# Side-chain edits in an antibody Fv modelled against a rubredoxin-like protein

The starting design was an antibody Fv set against a rubredoxin-like domain-containing protein from Bacteria candidate phyla. All structures and effects on binding described here are a prediction model's estimates, not measurements.

Target: MIKYECKGCGTLIYLEEEGEPSCPVCRMTMTELGECKKPAKIKKFICPECEHVFYMETGDYPYKCPFCDYTFPPTPKLQQEEKL

Starting design: VH: EVKLHQSGAELVNPGASVKISCKAPGYTYGGDIIEWVKQRPGHGLEWIGEIDLDDGDTNYNEKFKDKATFTADTSSNTAYMQLSSLTSDDSAVYYCAKYRFQYWGQGTTVTVSS VL: DIELTQSPSSMYASLGERVTITCKASQDVSFRLNWFQQKPGKSPKTLIYHAKNLADGVPSRFSGSGSGQDYSLIISSLEFEDMGIYYCLQSGSYPLTFGGGTKLELK

Backbone model:
Amino acid sequence: MIKYECKGCGTLIYLEEEGEPSCPVCRMTMTELGECKKPAKIKKFICPECEHVFYMETGDYPYKCPFCDYTFPPTPKLQQEEKL
Amino acid sequence: EVKLHQSGAELVNPGASVKISCKAPGYTYGGDIIEWVKQRPGHGLEWIGEIDLDDGDTNYNEKFKDKATFTADTSSNTAYMQLSSLTSDDSAVYYCAKYRFQYWGQGTTVTVSS
Amino acid sequence: DIELTQSPSSMYASLGERVTITCKASQDVSFRLNWFQQKPGKSPKTLIYHAKNLADGVPSRFSGSGSGQDYSLIISSLEFEDMGIYYCLQSGSYPLTFGGGTKLELK
Repeated sequence: MIKYECKGCGTLIYLEEEGEPSCPVCRMTMTELGECKKPAKIKKFICPECEHVFYMETGDYPYKCPFCDYTFPPTPKLQQEEKL
Repeated sequence: EVKLHQSGAELVNPGASVKISCKAPGYTYGGDIIEWVKQRPGHGLEWIGEIDLDDGDTNYNEKFKDKATFTADTSSNTAYMQLSSLTSDDSAVYYCAKYRFQYWGQGTTVTVSS
Repeated sequence: DIELTQSPSSMYASLGERVTITCKASQDVSFRLNWFQQKPGKSPKTLIYHAKNLADGVPSRFSGSGSGQDYSLIISSLEFEDMGIYYCLQSGSYPLTFGGGTKLELK
């Protein structure tokens, strides 16, 4: 895997292939730290918009896709229950 | 409004067990971790633990490891928490949450009769 | 376990007042600090995630600040609907832990 670090907030992400990710938390451009073995405690995320796959350490959560403008969590724009 | 739906209130005897359900919206985007939280009056909020709906991996708060058991039905996007050997200290409102607490269930009140 | 100390435990404030609630962690949580509002009989509602980010549908009068061990929730101009209990949560280390809460009452 390829390890990336956000210098602004210290968020780490891991990719299977090299890319140019933005921080999924603070949106700053991330710095590539190089190749690494798969860390033991990471979780997989898939962007529903662009379908890119990325991994974060357990305990971290993405708020923006590193590769597009998609915002987590998924929010259906037109699906709200009508109030009584 | 897209929220988690929890099962209804429970009135149970001491020593019994109860199983609370939490149904999530049918999205599968990663990060399908369900958090479980306890709230007693005057005691604030306590994290019980979590279950990953994708692989069934669990993480329990040590305080609750002998009290709570998490399971899931991935085909229905439903998580379950079983509370065993109930005592009056287990009387509380129990919440589930998803996406690191971005979505919450409505709560399930458990009352253990004295 | 990481302890979160909220201050104050309760307060009275007037409409239009600027309100600041603090959360001090026993260890560095590296921005993994979240803020919730709970009204009587309701589920908690997320206000701020990852220290500074406003959750969807939350009024812009709410903001978060801080780093390391010291975090704050700020309401720039208090409204009647802001009455309730405010909690912080750290998600940087297991087990996840909540602050003791801050009860905000209008005067």

Numbering is sequential along each chain. Binder residues carry a VH or VL label, and unlabelled residues belong to the target. The parent is the best design up to that point.

Initially, VH Tyr29 formed a backbone hydrogen bond with the target's strand at Ile46, while VH Asp52 and VH Asp57 paired with Lys43. CDR-H3 covered Tyr61, Pro73 and Pro74. VL Arg32 formed a salt bridge with Asp60, and other light-chain residues met Cys9, Val25, Thr58 and Tyr63.

## 1. VH p.Tyr99Phe + VL p.Ser30Lys

VH Tyr99 in CDR-H3 lay against Tyr61, Pro73 and Pro74; VL Ser30 in CDR-L1 grazed Cys9. Computed binding went up sharply, and this variant became the parent. In a shifted pose, VH Phe99 kept both prolines and exchanged Tyr61 for Gln79, while VL Lys30 remained peripheral. A ring without a hydroxyl may suit this nonpolar patch, although neither edit was tested alone.

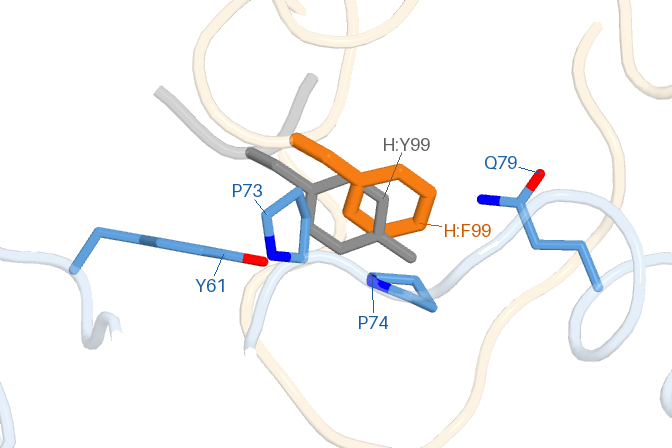
VH p.Tyr99Phe near Tyr61, Pro73, Pro74 and Gln79, with the old side chain gray, the new one orange and target residues blue. Here and below, any dashes link polar atoms that lie close in one sampled model; the description keeps to bonds found in a majority of the models.

## 2. VH p.Tyr27Arg + VH p.Thr28Ile

In CDR-H1, VH Tyr27 rested on Pro74 and VH Thr28 brushed Ile46. The calculation strongly disfavored the pair. VH Arg27 found no stable contact, VH Ile28 reached Pro74 and Pro76, and the pose moved. VH Tyr29 lost its backbone bond to Ile46, which probably outweighed the new packing.

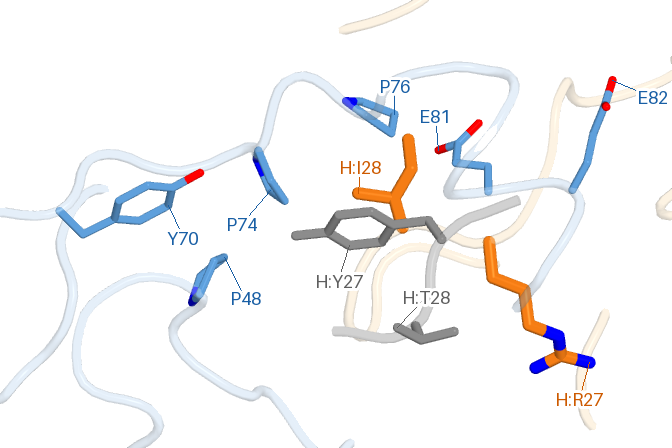
VH p.Tyr27Arg + VH p.Thr28Ile near Pro48, Pro74 and Pro76.

## 3. VH p.Gly31Ala + VL p.Phe31Leu

VH Gly31 in CDR-H1 skimmed Lys44, Phe45 and Tyr61; VL Phe31 in CDR-L1 leaned on Cys9. Predicted binding was improved, and both edits were carried forward. VH Ala31 gained a backbone hydrogen bond with Lys44 and packing against Phe45, whereas VL Leu31 only grazed Cys9 and Cys26. Alanine, less flexible than glycine, may have steadied the loop along the strand.

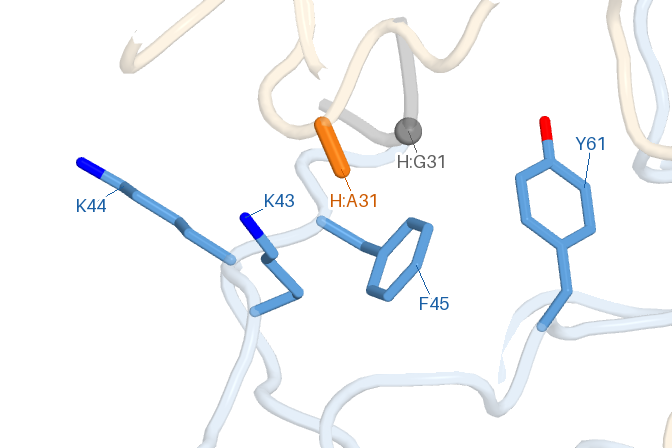
VH p.Gly31Ala beside Lys43, Lys44, Phe45 and Tyr61.

## 4. VH p.Ala31Asn + VL p.Asn53Tyr

VH Ala31 engaged Lys44 and Phe45, and VL Asn53 in CDR-L2 touched Tyr63. Computed binding went down. VH Asn31 kept those contacts and reached Lys43, which lost its packing with VH Asp57. VL Tyr53 added a hydrogen bond to the Val25 backbone. Crowding near Lys43 may have offset that gain.

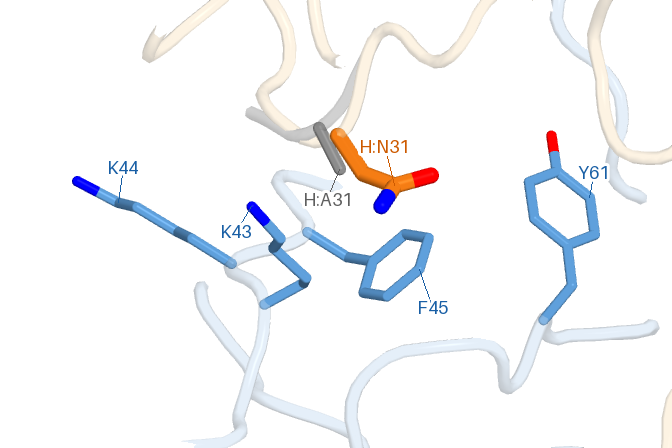
VH p.Ala31Asn beside Lys43, Lys44 and Phe45.

## 5. VL p.Arg32Phe + VL p.Tyr49Ile

VL Arg32 in CDR-L1 engaged Thr11, Val25 and Asp60. Framework VL Tyr49 hydrogen-bonded to the Pro62 backbone and touched Tyr63 and Pro73. Predicted binding was greatly reduced, and no reliable pose emerged. Neither hydrophobic replacement could supply the original polar bonds, a plausible cause.

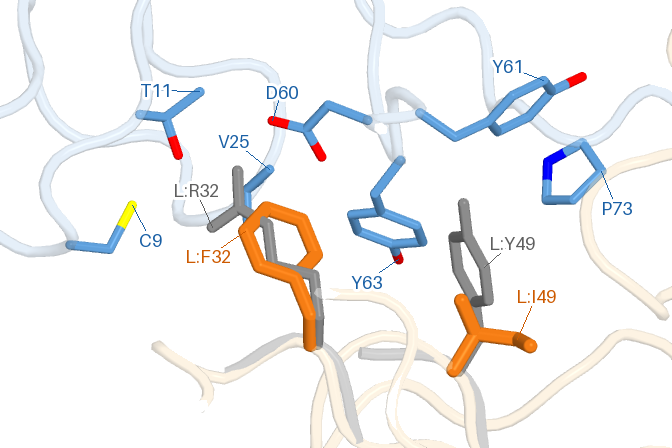
VL p.Arg32Phe + VL p.Tyr49Ile laid onto the parent's pose, near Thr11, Asp60 and Tyr63.

## 6. VH p.Tyr29Leu + VH p.Gly30Pro

VH Tyr29 held the Ile46 backbone and lay against Ile46 and Pro48; VH Gly30 brushed Lys44 and Ile46. Computed binding fell steeply. In an altered pose, VH Leu29 met Pro74 and VH Pro30 met Ile46, but both backbone bonds to the strand disappeared. Proline, rigid and lacking an amide hydrogen, may have disrupted the pairing.

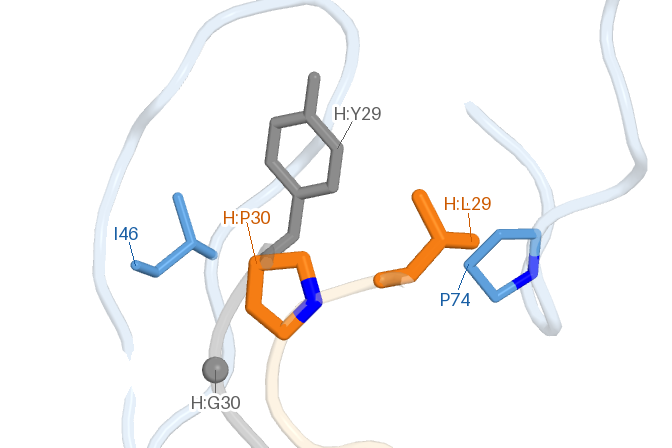
VH p.Tyr29Leu + VH p.Gly30Pro near Ile46 and Pro74, with the parent laid onto the new pose.

## 7. VH p.Phe99Asp + VL p.His50Val

VH Phe99 covered Pro73 and Pro74, and VL His50 in CDR-L2 touched Val25. The variant was disfavored by the calculation. The pose shifted, VH Asp99 retained only Pro73, and VL Val50 hardly reached Val25 or Tyr63. A short, charged side chain probably matched the prolines poorly.

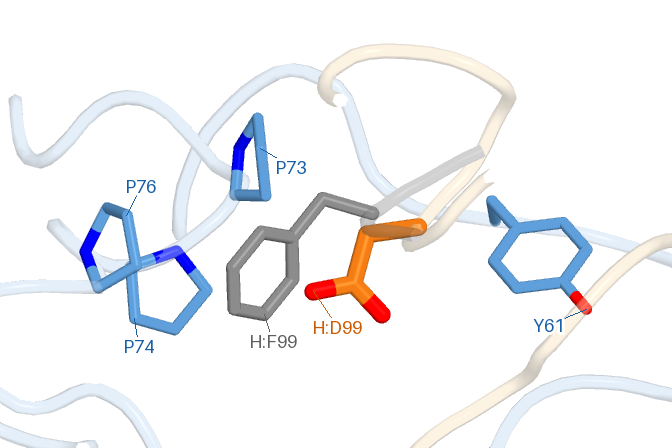
VH p.Phe99Asp near Tyr61, Pro73, Pro74 and Pro76.

## 8. VH p.Asp55Trp + VL p.Ser91Leu

VH Asp55 in CDR-H2 formed a salt bridge with Lys43; VL Ser91 in CDR-L3 grazed Gly59. Predicted binding dropped substantially. Neither new residue held a contact, and although VH Asp54 took up a salt bridge with Lys43, both CDR-H1 backbone bonds were lost. The added bulk may have displaced the Fv.

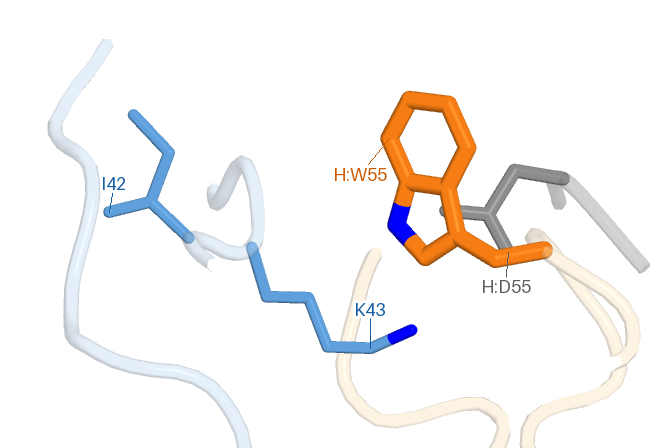
VH p.Asp55Trp near Ile42 and Lys43.

## 9. VH p.Asp57Tyr + VL p.Asn53His

VH Asp57 in CDR-H2 met Lys43 through both packing and a salt bridge, while VL Asn53 touched Tyr63. The calculation weighed heavily against this variant. The pose moved, with VH Tyr57 just reaching Thr58 and VL His53 keeping Tyr63. Losing the charge pair was the likelier cause.

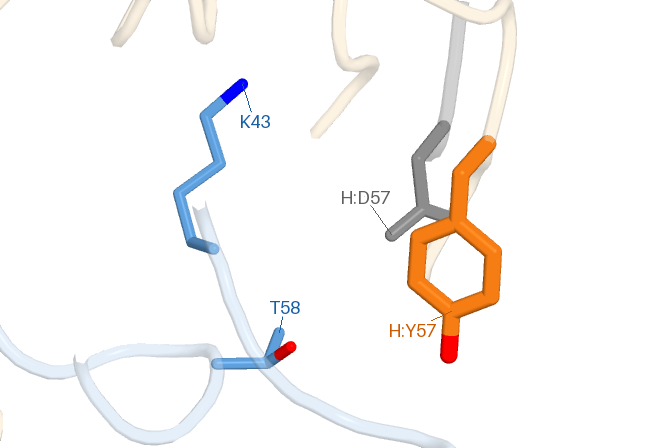
VH p.Asp57Tyr near Lys43 and Thr58.

## 10. VH p.Arg100His + VL p.Asn53Tyr

VH Arg100 in CDR-H3 hydrogen-bonded to the Gly59 backbone and lay on Tyr61; VL Asn53 touched Tyr63. Computed binding went up, making this the parent. VH His100 kept only Tyr61. VL Tyr53 retained Tyr63 and bonded to the Val25 backbone, while VL Tyr49 and VL His50 gained bonds to the Phe72 and Tyr61 backbones, respectively. This network may explain the gain, and would point to VH Asn31 as the liability in variant 4.

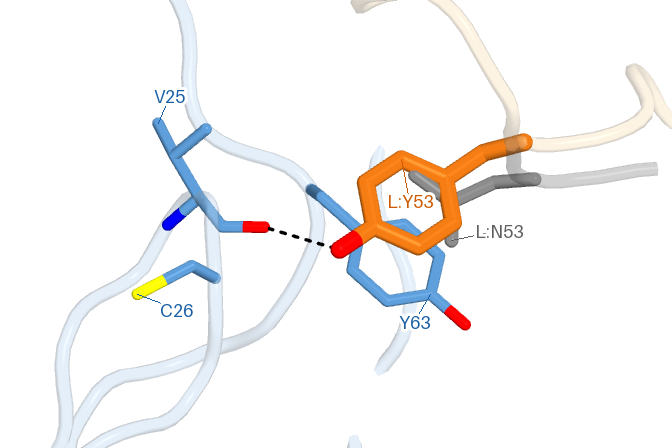
VL p.Asn53Tyr near Val25, Cys26 and Tyr63.

## 11. VL p.Arg32Tyr + VL p.Tyr94Gln

VL Arg32 engaged Thr11, Val25 and Asp60. VL Tyr94 in CDR-L3 covered Thr58 and Gly59 and bonded to the latter's backbone. Predicted binding was much reduced, and the model could not place the Fv with confidence. Both variants lacking VL Arg32 behaved this way, suggesting a need for its charge, though each carried a second edit.

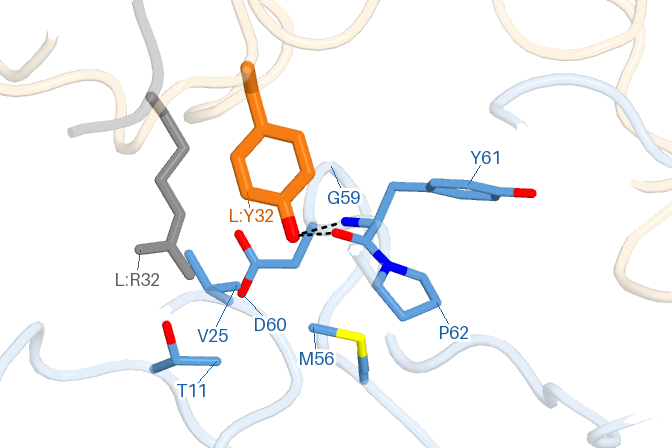
VL p.Arg32Tyr near Thr11, Val25 and Asp60.

## 12. VH p.Asp57Tyr + VH p.Phe99Ile

VH Asp57 paired with Lys43, and VH Phe99 lay across Pro73 and Pro74. This combination was strongly disfavored by the calculation. VH Tyr57 touched Lys43 and Thr58 without a salt bridge, VH Ile99 had no lasting contact, and the shifted pose separated VH Ala31 from the strand. Two anchors were probably lost together.

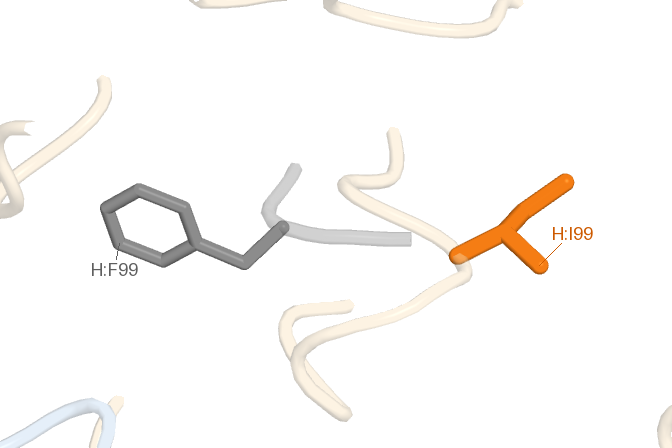
VH p.Phe99Ile, with the parent laid onto the new pose and no target residue close enough to draw.

## 13. VH p.Tyr29Met + VH p.Phe99Ile

VH Tyr29 engaged Ile46 and Pro48; VH Phe99 covered the proline pair. A large fall in computed binding followed. Despite a change of pose, VH Met29 kept the Ile46 backbone bond and touched Pro48 and Pro74, but VH Ile99 again made no stable contact. Branched isoleucine apparently could not substitute for a flat ring.

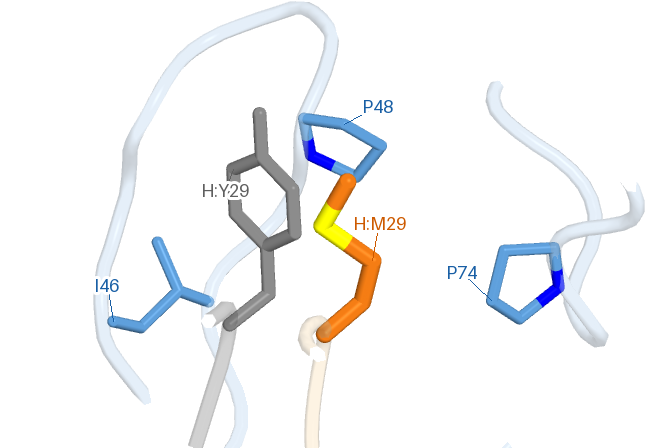
VH p.Tyr29Met near Ile46, Pro48 and Pro74.

## 14. VL p.Ser91Gly + VL p.Tyr94Pro

VL Ser91 brushed Gly59, while VL Tyr94 covered Thr58 and Gly59 and bonded to the Gly59 backbone. Predicted binding was reduced. VL Gly91 still grazed Gly59, but VL Pro94 fell out of contact, presumably lacking tyrosine's reach and hydroxyl.

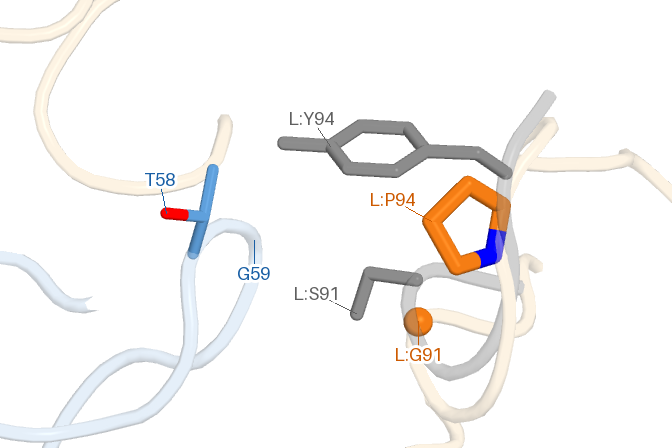
VL p.Ser91Gly + VL p.Tyr94Pro near Thr58 and Gly59.

## 15. VH p.Ala31Val + VH p.Phe99Met

VH Ala31 engaged Lys44 and Phe45, and VH Phe99 rested on Pro73 and Pro74. Computed binding declined. Both replacements preserved those contacts, and VH Val31 added Lys43, so the contacts did not explain the result.

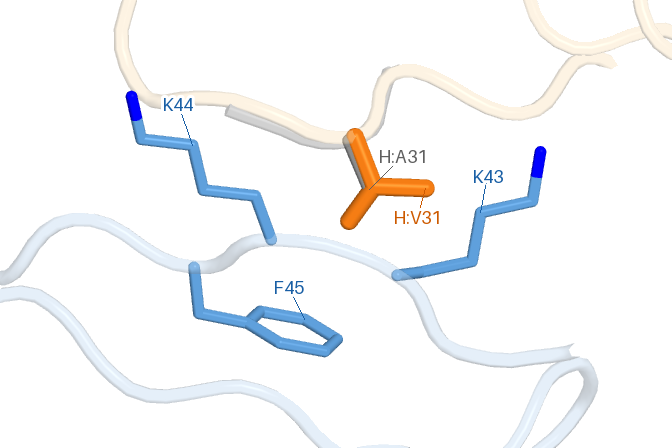
VH p.Ala31Val beside Lys43, Lys44 and Phe45.

## 16. VH p.Tyr27Leu + VL p.Tyr49Ser

VH Tyr27 lay against Pro74; VL Tyr49 touched Tyr63 and bonded to the Phe72 backbone. The calculation disfavored the pair. In a shifted pose, VH Leu27 only skimmed Pro74 and VL Ser49 lost contact. Both smaller side chains probably fell short of surfaces the rings had covered.

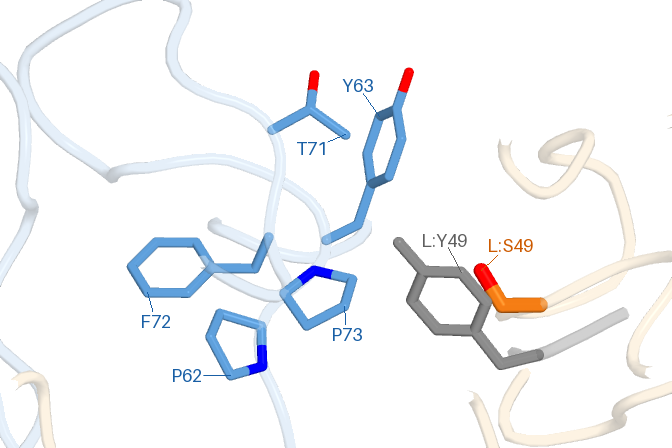
VL p.Tyr49Ser near Pro62, Tyr63, Phe72 and Pro73.

## The final design and the target's preferences

Variant 10 was the best overall, with a confidently modelled interface and predicted binding far above that of the start. It carried VH p.Gly31Ala + VH p.Tyr99Phe + VH p.Arg100His + VL p.Ser30Lys + VL p.Phe31Leu + VL p.Asn53Tyr.

Final design: VH: EVKLHQSGAELVNPGASVKISCKAPGYTYGADIIEWVKQRPGHGLEWIGEIDLDDGDTNYNEKFKDKATFTADTSSNTAYMQLSSLTSDDSAVYYCAKFHFQYWGQGTTVTVSS VL: DIELTQSPSSMYASLGERVTITCKASQDVKLRLNWFQQKPGKSPKTLIYHAKYLADGVPSRFSGSGSGQDYSLIISSLEFEDMGIYYCLQSGSYPLTFGGGTKLELK

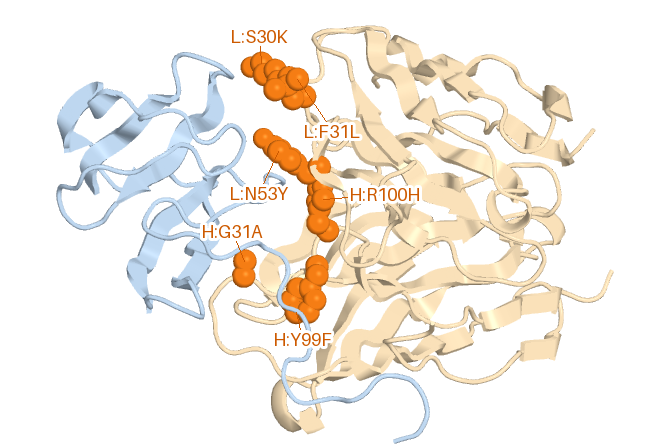
The final complex, with the target pale blue, the binder pale orange and side chains that differ from the start as orange spheres.

Because edits came in pairs, preferences at single positions remain inferences. Along the strand at Lys44 and Ile46, the predictions favored backbone pairing through VH Tyr29 and a small alanine at VH 31, with aspartates at VH 52, 55 and 57 around Lys43. At Pro73 and Pro74 they favored aromatic rings, namely VH Phe99 and VH Tyr27. On the light chain they favored VL Arg32 opposite Asp60, and tyrosines at VL 49, 53 and 94 that combined packing with hydrogen bonds to the target's backbone.

The predictions argued against removing those charges, exchanging those rings for smaller or nonaromatic side chains, enlarging VH 31 beyond alanine, or placing proline at VH 30.